Interviewer: The target is a bacterial coenzyme Q-binding protein COQ10 START domain-containing protein, possibly just one domain of it.

Its sequence is: MPNKRSKPRTMDAAEGSIVVRAPVADVYEHWLAFEDYPKFLAAIKRVRKLDPTHFVATLGFNGKQYETTLEVMLRVPERRLAWRTLADHRAPDHFAAGVVSFTPLSDQSTRVTLKLTSSFGGAVSRRVGIYLQNFKKLIENEAAKEDWR

The starting design, a 67-residue minibinder, is: MSEEQRDAVIDHFAAVVVFKPEYVEGITWEEIEALLSEEEFEEISEKILNGELTGEELVKFIRKKKQ

Backbone model:
């Protein structure tokens, strides 16, 4: 990973994929719901929208919480979504970014690939698969609720 | 052009977007799609897959083409 405005000692990067039983449009729309991220990304405790591309997030690592602003950096509809933390004078070495990719496998099935990069140690790399499984459960359970209604 | 070739270009652009956002100021993916011919896109994707073009070089090429 290229160096940013500071020289973080360790950057953790992880990538994982999962197949979700939902159309790519629905999967993409769920990833746009940033305020719902705490439901499947356990490291994110709260998210509040500031504007269409900026969100205040509370991140939790090692029993501590950090407030930061996330910026949406890329939206390619139904293909890519990317976000990152903005620089913070109070925590200049803290960085996190995510890129999620969507590949339709059928009209009702989507492969989701999540790549996370973080300066917060190894916890993120060990949990990418868990985050994807939680997302799968979330969206597939919501589909069941919509059908039940 | 194959989905692998298109994904290679998108992923290189995304990496610059995330890590060096000042390089991509004023450039969107929609603009890249509009500016590049099918032949240019295929040529760029081949260079990317061969390790012959960086994301920064891609962005520089796009910026110059917009002028």
């Amino acid at each position: 990973m290229p160096n940013k405005r500071s020289k973080p000692r360790t950057m953790d990067a992880a990538e994982g994929s999962i197949v979700v039983r939902a159309p790519v449009a629905d999967v993409y729309e769920h990833w746009l719901a940033f305020e719902d991220y705490p439901k499947f990304l356990a490291a994110i405790k709260r998210v509040r929208k500031l504007d269409p591309t900026h969100f205040v997030a509370t991140l939790g690592f090692n029993g501590k919480q950090y407030e930061t602003t996330l910026e949406v950096m890329l939206r390619v509809p139904e293909r890519r979504l990317a976000w990152r933390t903005l620089a913070d004078h109070r925590a200049p070495d803290h960085f996190a970014a995510g890129v999620v990719s969507f590949t339709p496998l059928s009209d009702q099935s989507t492969r989701v690939t999540l790549k996370l990069t973080s300066s917060f140690g190894g916890a993120v790399s060990r949990r990418v698969g868990i985050y994807l499984q939680n997302f799968k459960k979330l969206i597939e359970n919501e589909a069941a609720k919509e059908d039940w209604r | 052009m194959s989905e692998e070739q298109r994904d290679a270009v998108i992923d290189h652009f995304a990496a610059v977007v995330v890590f060096k956002p000042e390089y991509v100021e004023g450039i969107t993916w929609e603009e890249i799609e509009a500016l590049l011919s099918e032949e240019e896109f295929e040529e760029i994707s081949e260079k990317i897959l061969n390790g012959e073009l960086t994301g920064e070089e891609l962005v520089k090429f796009i910026r110059k083409k917009k002028q």

How does it sit on the target?

Designer: It has no reliable placement, so I can't assign it any contacts. All structures and binding outcomes here are computer predictions, not measurements. Each mutant is compared with the reference, the best design so far, which for now is the starting one.

Interviewer: What does K20E do, in a loop of the binder?

Designer: It is predicted to impair binding. The change reverses the charge of Lys20, but neither version settles on the target, so I can't tie the loss to a particular partner.

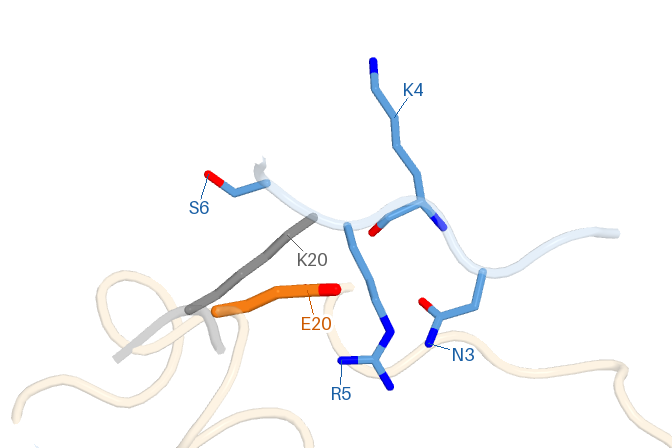
K20E near target Asn3, Lys4, Arg5 and Ser6, with the old side chain gray, the new one orange and target residues blue. Dashes in these pictures mark polar contacts in a single prediction; the text counts only contacts that most of the models share.

Interviewer: And V18A in the first helix, together with L58F in the fourth?

Designer: The predicted effect is about neutral, and the reference stays. One hydrophobic side chain shrinks while another becomes aromatic. The placement remains uncertain, and the two changes could be harmless or could offset each other.

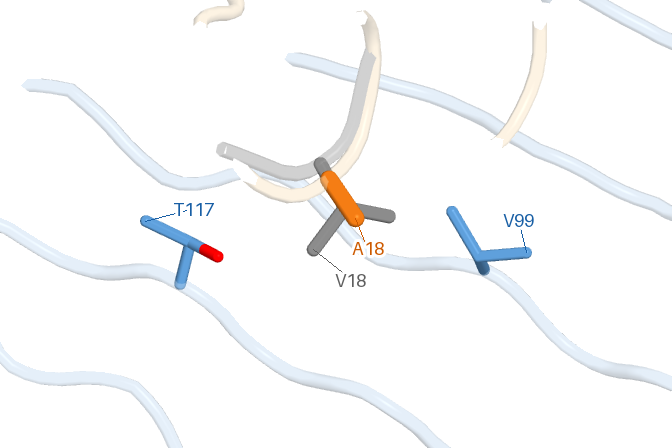
V18A with target Val99 and Thr117.

Interviewer: What about R6W with D11Y, both in the first helix?

Designer: That mutant is a poorer predicted binder. Two charged residues become large aromatics, which offer more surface to bury, yet no dependable interface emerges.

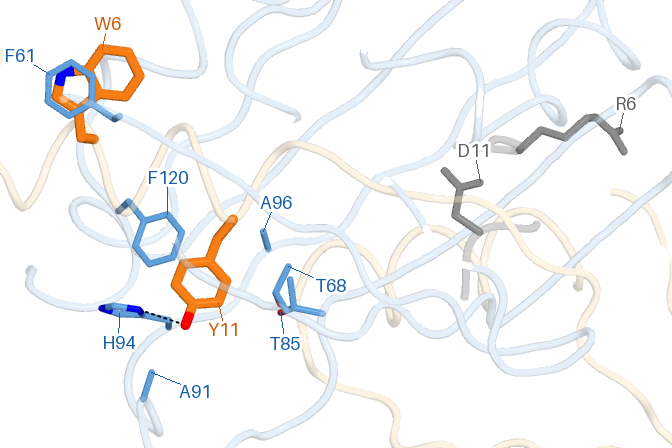
R6W and D11Y amid target residues including Phe61, His94 and Phe120.

Interviewer: How does W29P fare, in the second helix?

Designer: Its predicted effect is negative. Proline removes the large indole ring, restricts the backbone and lacks the amide hydrogen that other residues can donate. Any of these might matter, but I have no contacts to decide among them.

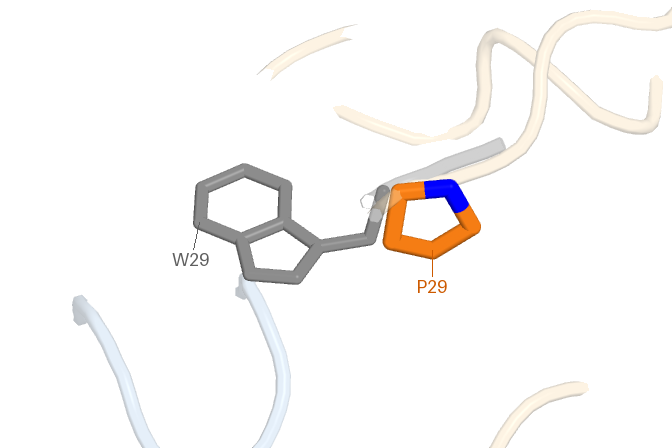
W29P, with no target residue near enough to draw.

Interviewer: Back in the loop, what comes of K20L?

Designer: It is predicted to impair binding. Both an acidic and a hydrophobic replacement now fall short of the binder's Lys20. Its positive charge may be useful, though that is an inference with no settled complex behind it.

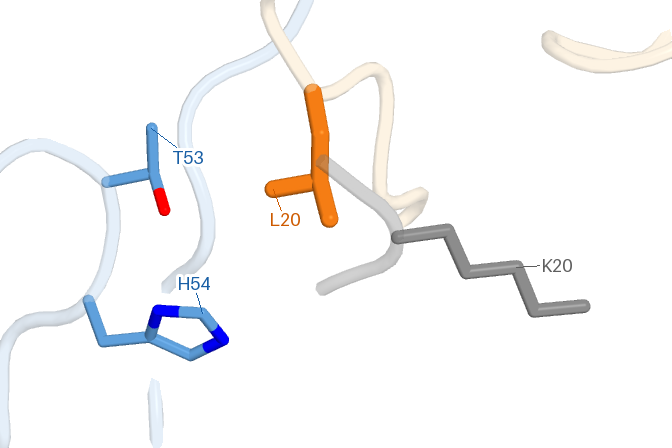
K20L with target Thr53 and His54.

Interviewer: And I10D, in the first helix?

Designer: Predicted binding is essentially unchanged, and the change isn't kept. Aspartate is usually costly in a buried hydrophobic position, but a binder with no definite placement may have little interface to lose.

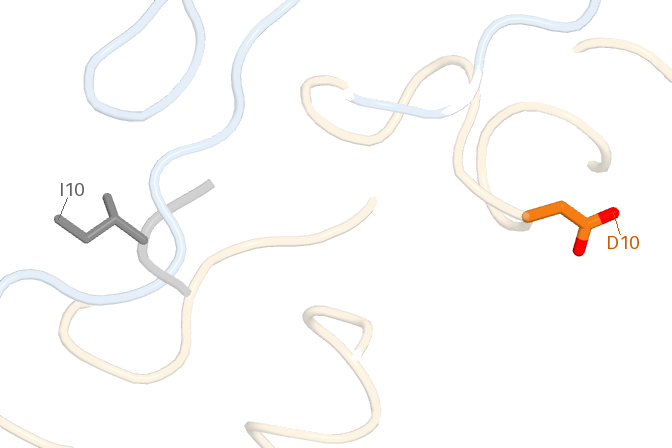
I10D, with no target residue within drawing distance.

Interviewer: What happens with D7E and V18A, in that same helix?

Designer: The result is a poorer predicted binder. Position 7 keeps its charge on a longer side chain, while position 18 loses hydrophobic bulk. With the complex still unresolved, I can't divide the blame.

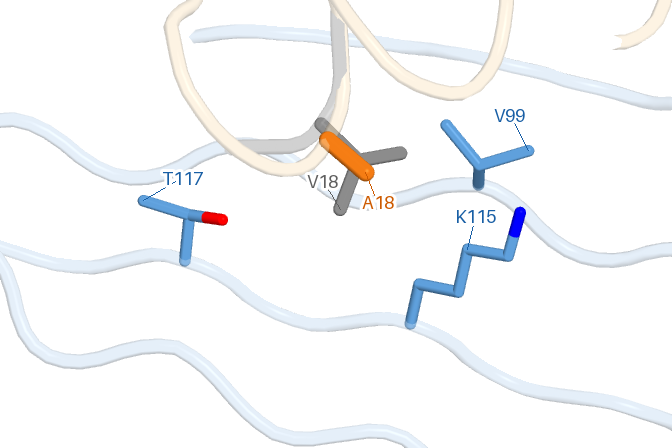
V18A with target Val99, Lys115 and Thr117.

Interviewer: What about E3Y with D7Q?

Designer: The predicted effect is negative. Both changes remove negative charge from the early part of the first helix. That could matter near basic target residues, but the placement is too doubtful to show it.

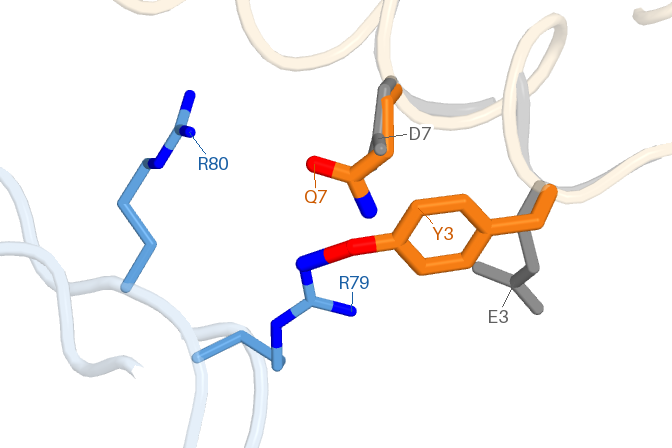
E3Y and D7Q with target Arg79 and Arg80.

Interviewer: And K20H combined with W29F?

Designer: Together they are predicted to impair binding. The loop's lysine becomes a mostly neutral histidine, and the second helix gets a smaller aromatic ring. There are no trustworthy contacts to explain the loss.

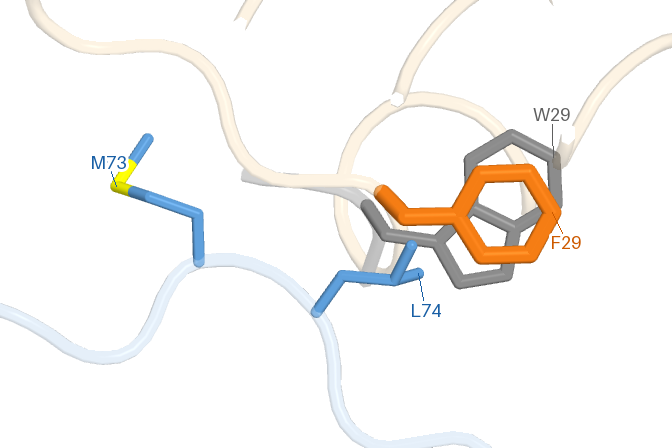
W29F with target Met73 and Leu74.

Interviewer: What does E30A do, in the second helix?

Designer: It gives a better predicted binder and becomes the reference. The binder now takes a definite position against the target's strands. Its Ala30 makes no consistent contact with them, so direct contacts don't explain the gain. Alanine may favor the helix, or losing the glutamate may remove an unhelpful charge.

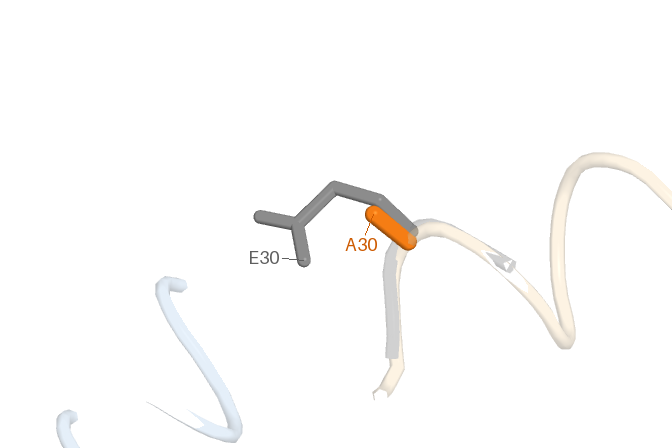
E30A, with no target residue close enough to show.

Interviewer: With E30A carried forward, how do D7E and V18A fare?

Designer: The predicted effect is strongly negative. In the reference, the binder's Asp7 forms a salt bridge with target Arg79. Its Val18 rests against target Gly98, Val99 and Thr117, with a backbone hydrogen bond to Thr117. The mutant loses its defined placement altogether. Alanine may be too small for that patch, although the longer acid at position 7 could contribute.

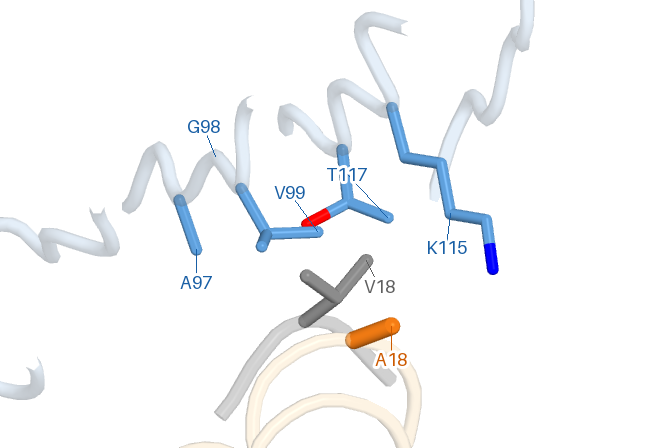
V18A with target Ala97, Gly98, Val99, Lys115 and Thr117.

Interviewer: And V18A paired with its neighbor, F19I?

Designer: That is a much poorer predicted binder. The reference's Phe19 lies against target Thr117, which its Val18 also touches. Shrinking both side chains probably strips too much packing from one spot, and the mutant can no longer be placed with confidence.

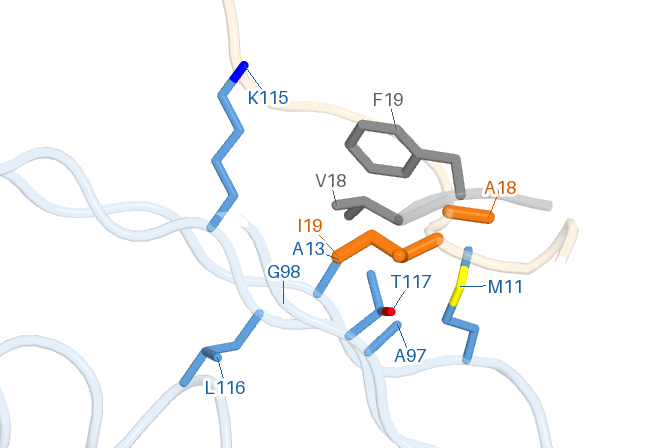
V18A and F19I with target residues including Met11, Gly98, Lys115 and Thr117.

Interviewer: What about F19I alone?

Designer: It is predicted to impair binding, though less than the pair. The ring that met target Thr117 is gone, and the placement again becomes uncertain. Isoleucine is hydrophobic too, so phenylalanine's reach or flat shape seems to count. The comparison also suggests that V18A adds harm of its own alongside F19I.

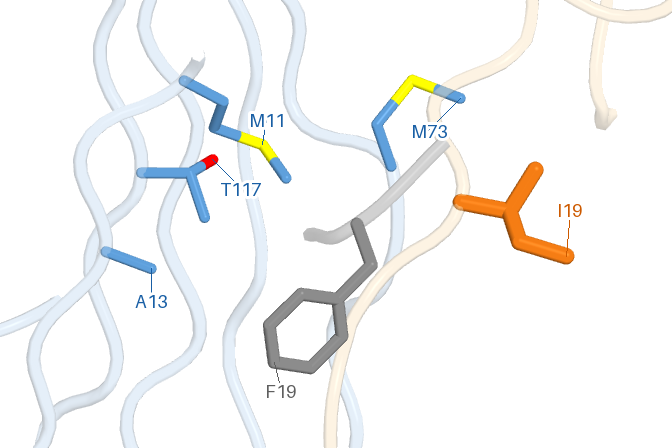
F19I with target Met11, Ala13, Met73 and Thr117.

Interviewer: What comes of D7W with V18L?

Designer: They are predicted to improve binding greatly, and both join E30A in the new reference. At binder position 7, the salt bridge to target Arg79 gives way to a tryptophan lying against Val76, Arg79 and Arg80. Arginine has a hydrocarbon stem and a flat charged end, both good partners for an aromatic ring.

The binder's Leu18 keeps valine's contacts, including the backbone hydrogen bond, and also reaches target Lys115. Elsewhere, its Pro21 gains packing and a backbone hydrogen bond with target Arg84, while its Ile10 loses touch with target Val76. Fuller packing along the helix is a plausible cause, but neither change can take the credit alone.

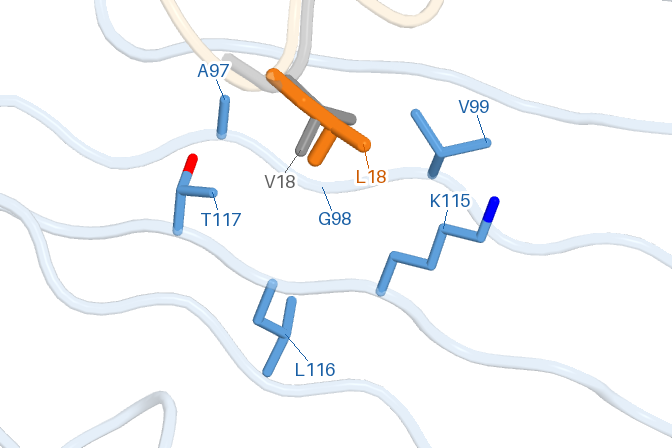
V18L with target residues including Gly98, Val99, Lys115 and Thr117.

Interviewer: From there, what do E3K and W7D do?

Designer: Their predicted effect is negative. The binder's Glu3 forms a salt bridge with target Arg79, whereas lysine puts a positive charge beside that arginine. Binder Asp7 regains its bridge to Arg79 but gives up the tryptophan's broad packing. New contacts from binder Ile10 to target Arg80, and binder Ala14 to target Val99, don't make up the difference. Repulsion and lost packing may both contribute.

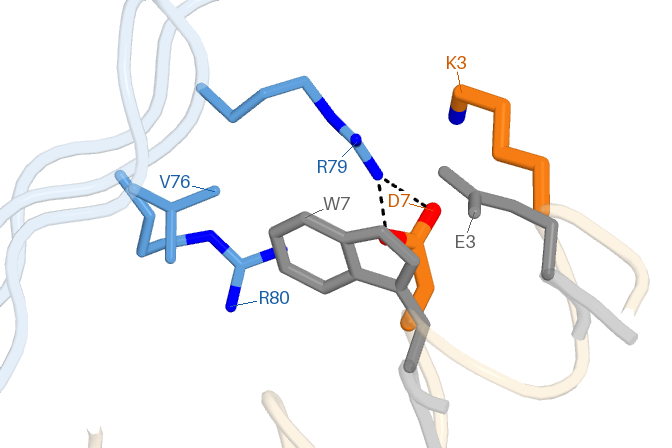
E3K and W7D with target Val76, Arg79 and Arg80.

Interviewer: How about G55L, in the fourth helix?

Designer: It makes a far poorer predicted binder. Neither glycine nor leucine holds a contact with the target there. Elsewhere, binder Pro21 loses its packing against target Arg84, and binder Ala14 picks up target Val99, which hardly explains so large a drop. Glycine allows tight spaces and backbone shapes that leucine doesn't, so the binder's own fold may be disturbed.

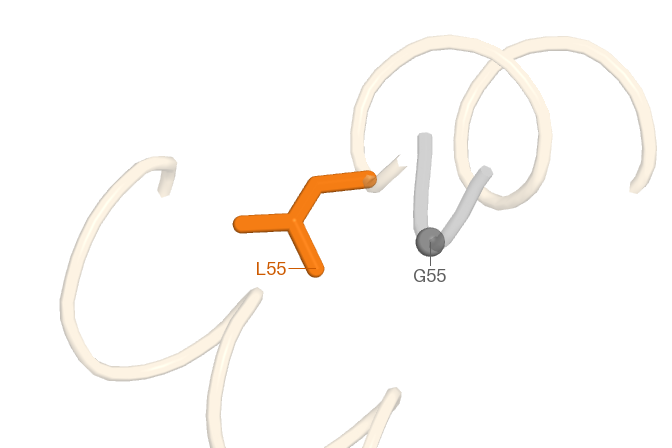
G55L, with no target residue near enough to appear.

Interviewer: And F19S together with W29F?

Designer: They are predicted to impair binding severely. The reference's Phe19 sits against target Met11 and Thr117, while the small, polar serine only grazes Met11. At binder position 29, phenylalanine preserves both the packing against target Leu74 and the backbone-to-backbone hydrogen bond with target Met73. That points toward F19S as the main cost, in line with F19I, though W29F isn't cleared.

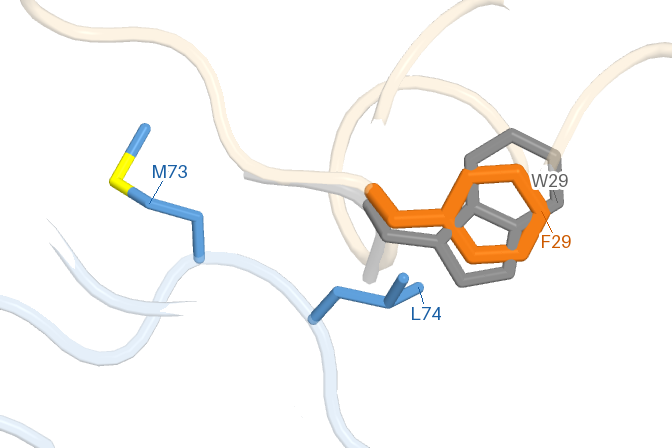
W29F beside target Met73 and Leu74.

Interviewer: Which design comes out best overall?

Designer: The one carrying D7W, V18L and E30A. It is a far better predicted binder than the start, with a confidently modelled interface.

Its sequence is: MSEEQRWAVIDHFAAVVLFKPEYVEGITWAEIEALLSEEEFEEISEKILNGELTGEELVKFIRKKKQ

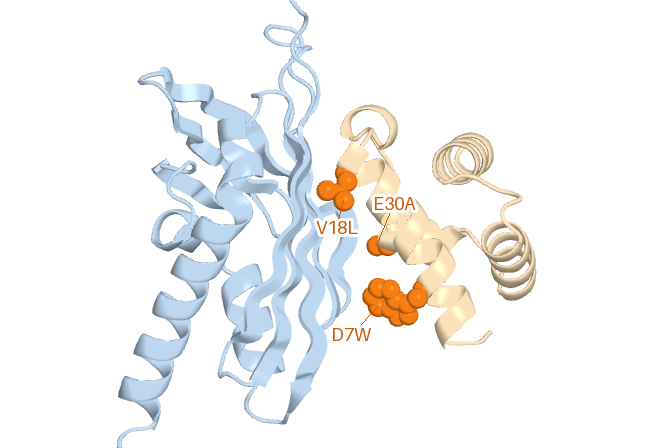
The whole final complex, with the target pale blue, the binder pale orange and the side chains changed by D7W, V18L and E30A as orange spheres.

Interviewer: So what does this target want from a binder?

Designer: The predictions favor a helix that lays substantial hydrophobic side chains across the target's strands. The binder's Trp7 covers target Val76, Arg79 and Arg80, its Leu18 spans Gly98, Val99, Lys115 and Thr117, and its aromatic Phe19 meets Met11 and Thr117. Around target Met73 and Leu74 sit the binder's Ile10, Phe13, Val17, Val24 and Trp29, the last adding a backbone hydrogen bond. The binder's loop sets Pro21 against target Arg84, Phe95 and Ala97.

Acidic side chains complement the target's arginines: binder Glu3 pairs with Arg79, Asp11 with Arg80 and Glu25 with Arg84. Many of these roles rest on the modelled structure, without a mutant that isolates them. Away from the contacts, the predictions favor alanine over glutamate at binder position 30 and glycine over leucine at 55. They argue against shrinking position 18, removing the ring at 19 or putting proline at 29, and, more tentatively, against placing a positive charge beside the target's Arg79.